Client: The target is a UPF0033 domain-containing protein from Alphaproteobacteria.

Target sequence: MTENHSENTLDLSGLLCPLPVLKARKRLEGMAPGAILKVIATDPMSAIDMPHFCNEQGHELLDQQQHGPALIFRIRRS

Starting nanobody: EVQLVESGGGLVKPGGSLRLSCAASGFTDSNYTDAWFRQAPGKEREFVSAILSGGTTPYADSVKGRFTISRDNAKNSLYLQMNSLRAEDTAVYYCARFELLREGGSIKQYAYWGQGTLVTVSS

The predicted pose of the binder on its target:
Amino acid sequence: MTENHSENTLDLSGLLCPLPVLKARKRLEGMAPGAILKVIATDPMSAIDMPHFCNEQGHELLDQQQHGPALIFRIRRS
Amino acid sequence: EVQLVESGGGLVKPGGSLRLSCAASGFTDSNYTDAWFRQAPGKEREFVSAILSGGTTPYADSVKGRFTISRDNAKNSLYLQMNSLRAEDTAVYYCARFELLREGGSIKQYAYWGQGTLVTVSS
Repeated sequence: MTENHSENTLDLSGLLCPLPVLKARKRLEGMAPGAILKVIATDPMSAIDMPHFCNEQGHELLDQQQHGPALIFRIRRS
Repeated sequence: EVQLVESGGGLVKPGGSLRLSCAASGFTDSNYTDAWFRQAPGKEREFVSAILSGGTTPYADSVKGRFTISRDNAKNSLYLQMNSLRAEDTAVYYCARFELLREGGSIKQYAYWGQGTLVTVSS
């Protein structure tokens, strides 16, 4: 039971704008409200457009971190 | 409360160099991304380069090896050194800052843009 609310991971490494946001949007649409998606992206534009997408859609951006070339986002579906 | 003021644009011949500056004021947070964008006539605004909050400095493929982004935190200034300029680099160049602030249980992004500085690369 508790394992099903753990992280869902979407690895979007190598994809360029607008694909990371489009794919994150699609995955979040299939998730239950309150569920958390971990997104991995390497396009530097994701540092700008992923937070914007969260704000537009009403999703919560819980965390954003840089690990080497990768940006890691944790997004709670509204 | 954040102000961004670009300078350093002008007319330059192909192969030439320019250094753009962006003076920033009103900052209290350390979690932000500074970036340069450009917009050529009739085209969408496009990414040029950024300094991410973690210090990583990505560049658009079209400018890699020719442009260098840097920041002087003591002077609150962002720079773009542009070398080996080409006609296709002609554009209005914009400085931008994207601040991430925690508000309640989530992070919100606030975007600030300068007014732009024109770079014309022409013979």

Consultant: All the structures and binding effects discussed here are predicted rather than measured.

Client: The first round is I107M, in the binder's CDR3. What happens?

Consultant: I107 makes a backbone-to-backbone hydrogen bond with target L61 and rests against L61, L62 and D63. With methionine, computed binding is about the same, so the starting nanobody remains the working design. M107 keeps all but the L62 contact, while binder R102 gains a salt bridge to target D63. The changes may offset each other.

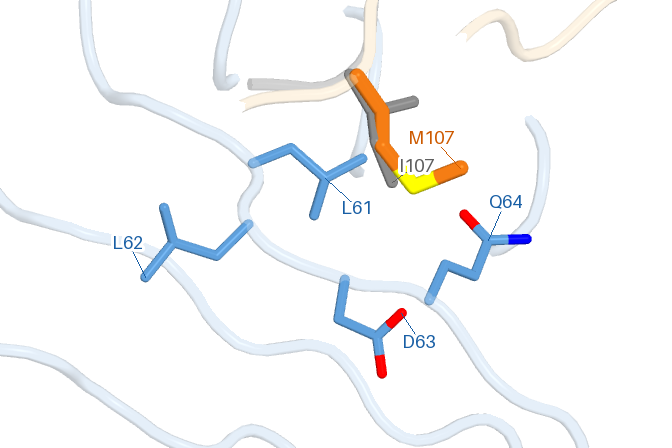
I107M beside target L61, L62, D63 and Q64, with the old side chain gray, the new one orange and target residues blue. Dashes in these pictures mark polar contacts in a single prediction; the description keeps to bonds found in a majority of the models.

Client: What about S106R, next door?

Consultant: S106 lies against target E60. The variant performs much the same in silico, and serine stays. Arginine also touches E60 but forms no salt bridge, despite their opposite charges.

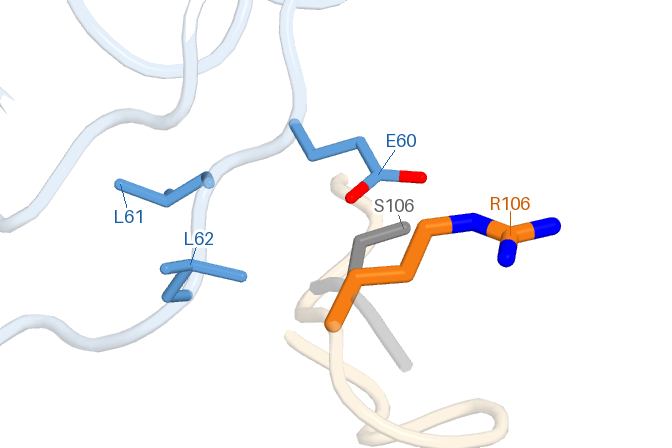
S106R with target E60, L61 and L62.

Client: And G105R, in the same loop?

Consultant: G105 only grazes target L62. Computed binding goes up, and G105R enters the working design. R105 forms a salt bridge with target E60 and leans on the like-charged R76. Binder R102 gains a bridge to target D63, while framework F37 loses contact with target I48. Attraction to the acidic residues plausibly outweighs repulsion from R76.

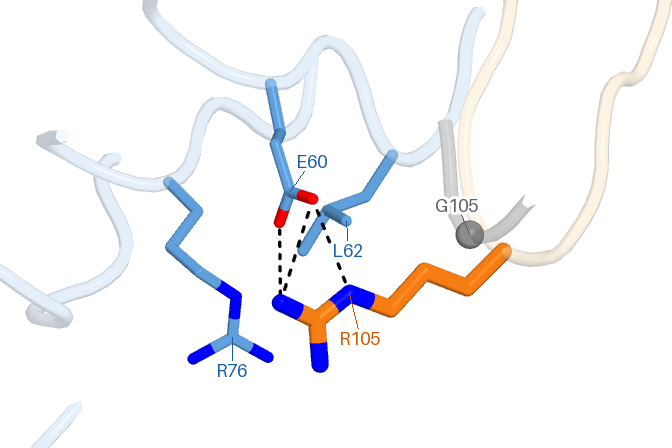
G105R with target E60, L62 and R76.

Client: How does L52W fare in CDR2?

Consultant: L52 sits against A47 on a target helix. The variant is expected to be a far weaker binder. No reliable bound arrangement emerges, so crowding by the bulky indole ring is only a possible explanation.

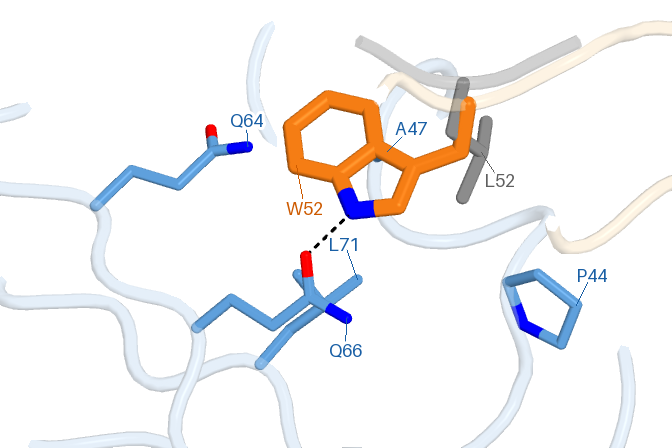
L52W with target P44, A47, Q64, Q66 and L71.

Client: What does L100N do in CDR3?

Consultant: L100 contacts target P51. Computed binding goes down. Asparagine merely brushes target Q64, suggesting that a polar amide cannot replace leucine's nonpolar contact with the proline ring.

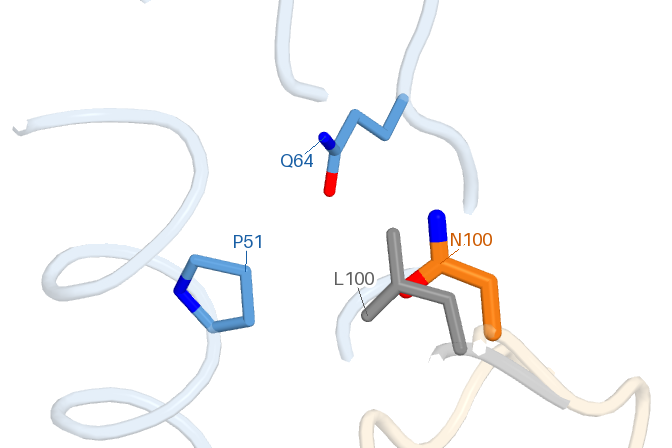
L100N with target P51 and Q64.

Client: And F98S, also in CDR3?

Consultant: F98 presses against target I48. The serine variant underperforms badly in silico, with no dependable placement on the target. Removing the ring probably strips away important hydrophobic contact.

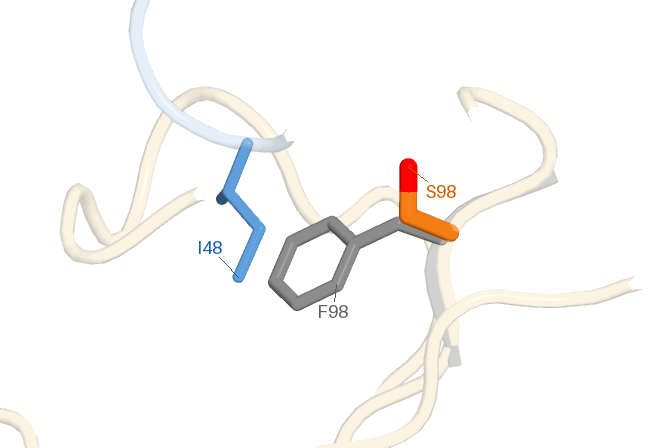
F98S laid onto the earlier design's pose, with target I48.

Client: What does I107M do with R105 present?

Consultant: Here I107 touches target L61 and D63, with the backbone bond to L61. Methionine now outperforms it in silico and joins the working design. Those contacts persist, and binder L100 adds one with target Q64. The contacts do not clearly explain the gain, but the contrast with round one suggests that a substitution's value depends on its neighbours.

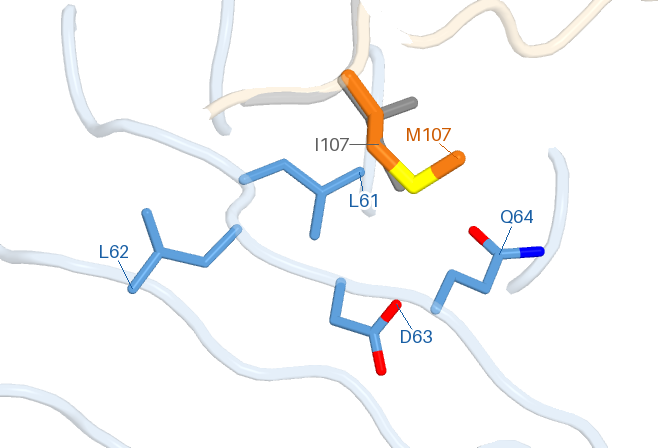
I107M with target L61, L62, D63 and Q64.

Client: How about M107R?

Consultant: M107 lies against target L61 and D63. Computed binding drops sharply. Arginine retains the backbone bond but loses both packing contacts, and binder R102 loses its salt bridge to target D63 and its hydrogen bond to the L62 backbone. A charged tip seems ill suited here, even near an acid.

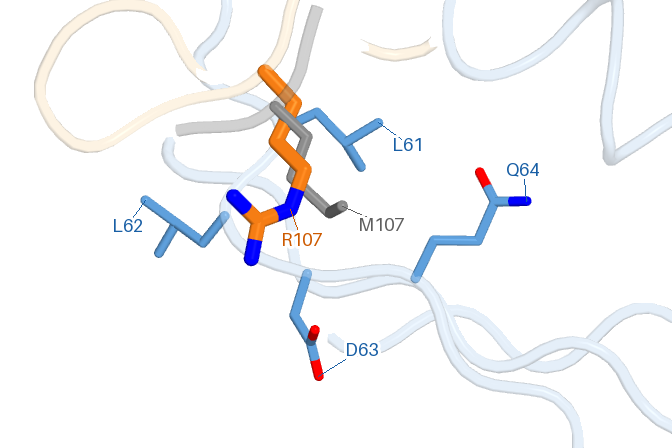
M107R with target L61, L62, D63 and Q64.

Client: What happens with Q109V, further along CDR3?

Consultant: Q109 hydrogen-bonds to the backbone of target I48 and touches P51. This variant is expected to be a much weaker binder, and its position on the target is uncertain. Short, branched valine has no amide, so it probably sacrifices both the bond and the reach.

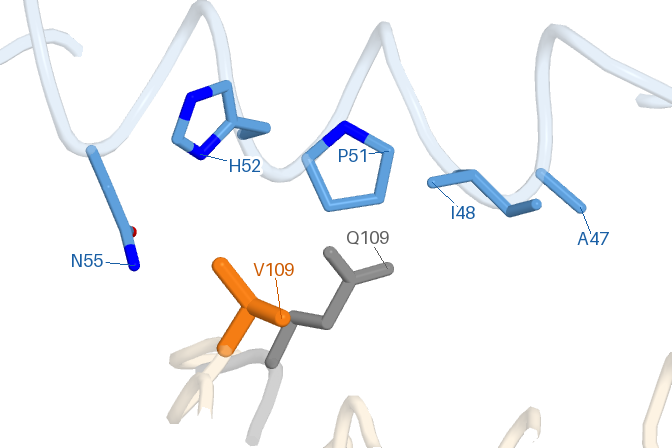
Q109V with target A47, I48, P51, H52 and N55.

Client: And M107Y in the binder?

Consultant: Compared with methionine, which contacts target L61 and D63, tyrosine underperforms in silico. It keeps those contacts and the backbone bond, and adds target L62, but binder R102 loses its links to L62 and D63. The rigid ring may gain contact at the expense of the surrounding loop.

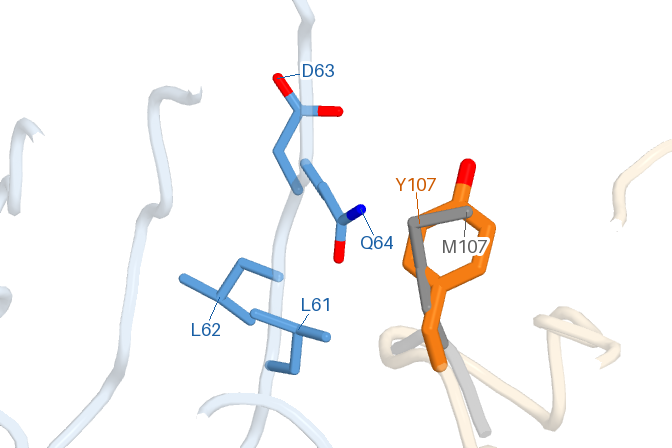
M107Y with target L61, L62, D63 and Q64.

Client: What about R105Y?

Consultant: Binder R105 pairs with target E60, close to R76. Computed binding goes down steeply. Tyrosine only skims target L62, and both the E60 bridge and binder R102's bridge to D63 disappear, although binder L100 picks up target L61. Losing positive charge near these acids is the likely cost.

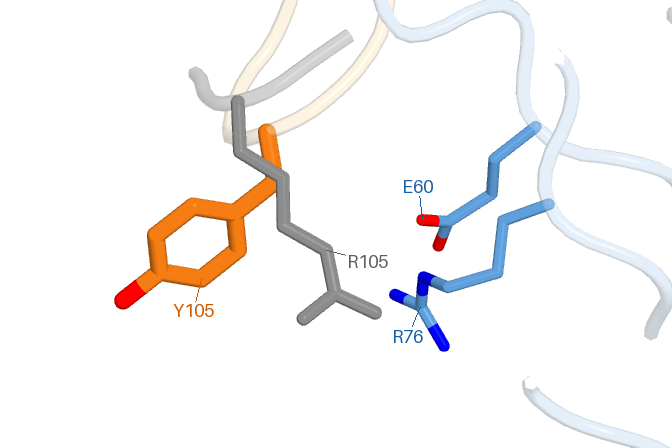
R105Y with target E60 and R76.

Client: How does M107V compare?

Consultant: Binder M107 spans target L61 and D63. The valine variant is expected to be a weaker binder, so methionine stays. Valine keeps the backbone bond and the L61 contact but appears too short to reach D63.

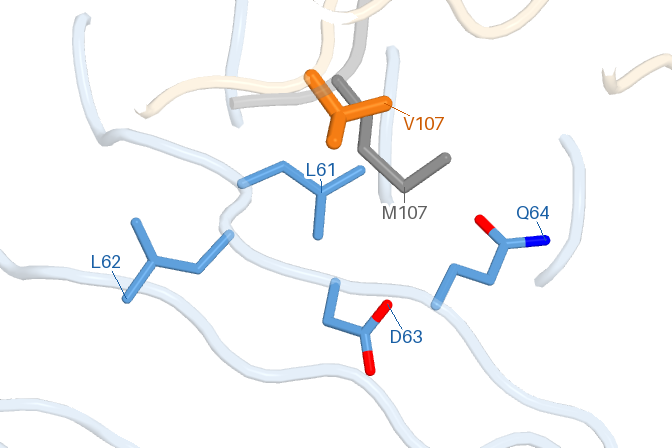
M107V with target L61, L62, D63 and Q64.

Client: What does P58A do in CDR2?

Consultant: P58 rests on target P44. Computed binding goes up, and the working design takes on P58A. Alanine still touches P44, and binder L52 gains contact with target L71. Relieving proline's backbone constraint may let CDR2 settle more favorably.

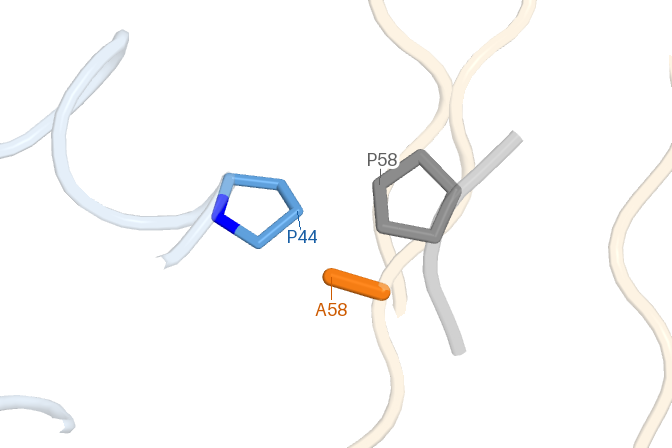
P58A with target P44.

Client: And Q109L?

Consultant: Binder Q109 bonds to the target's I48 backbone and lies against P51. Leucine underperforms in silico. It touches both residues but lacks the hydrogen bond, and binder T56 loses its own bond to target Q66. Together with the valine result, this suggests that nonpolar contact only partly replaces the amide.

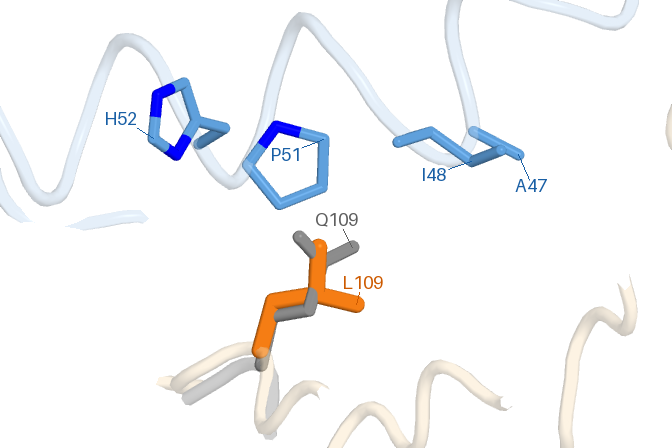
Q109L with target A47, I48, P51 and H52.

Client: What happens with R105K?

Consultant: Binder R105 touches target E60 and forms a salt bridge with it, near R76. Computed binding is essentially unchanged, and arginine is retained. Lysine shows no such bridge and hardly reaches target L62, so positive charge in this area may matter more than that particular pairing.

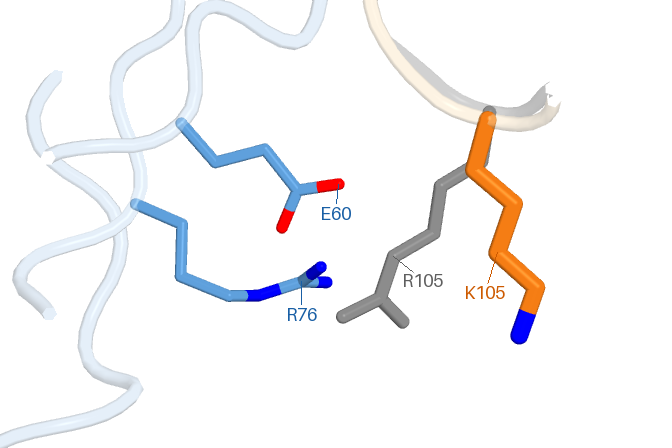
R105K with target E60 and R76.

Client: And S106T?

Consultant: Binder S106 contacts target E60. The variant is expected to bind about equally well, leaving the working design unchanged. Threonine makes the same contact, as arginine does, which suggests a tolerant position.

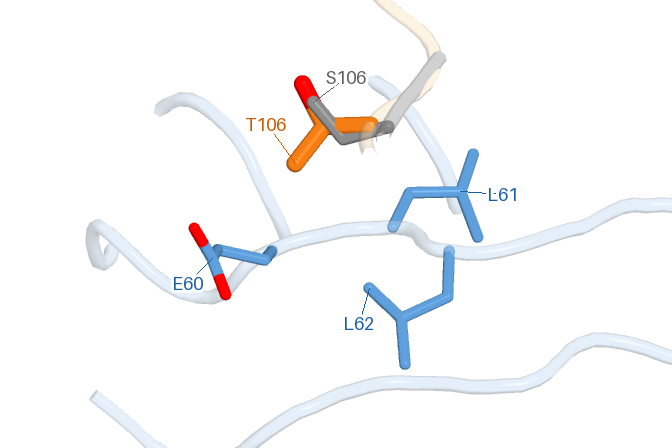
S106T with target E60, L61 and L62.

Client: Which design ranks highest overall?

Consultant: The one carrying P58A/G105R/I107M. It is expected to be a far stronger binder than the starting nanobody, with moderate confidence in its modelled interface.

Its sequence: EVQLVESGGGLVKPGGSLRLSCAASGFTDSNYTDAWFRQAPGKEREFVSAILSGGTTAYADSVKGRFTISRDNAKNSLYLQMNSLRAEDTAVYYCARFELLREGRSMKQYAYWGQGTLVTVSS

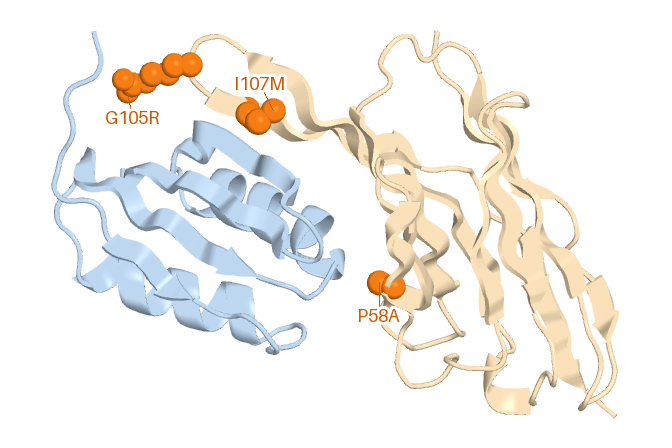
The whole final complex, with the target pale blue, the binder pale orange and the P58A/G105R/I107M side chains as orange spheres.

Client: What does this target want from a binder?

Consultant: On the target's helical surface, the predictions favor fitted nonpolar side chains: binder F98 on I48, L100 on P51, L52 on P44 and A47, and alanine over proline at 58, against P44. They also favor glutamine at binder 109, whose amide can bond to the target's I48 backbone.

Along the target strand from E60 to D63, they favor a positive residue at binder 105 and, with R105 present, flexible, uncharged methionine at 107, its backbone paired with target L61. Binder R102 also links to this strand, though no substitution tests it directly, while 106 accepts serine, threonine or arginine.

In the binder, the predictions argue against tryptophan at 52, small polar residues at 98 or 100, tyrosine at 105, aliphatic replacements at 109, and arginine, tyrosine or valine at 107.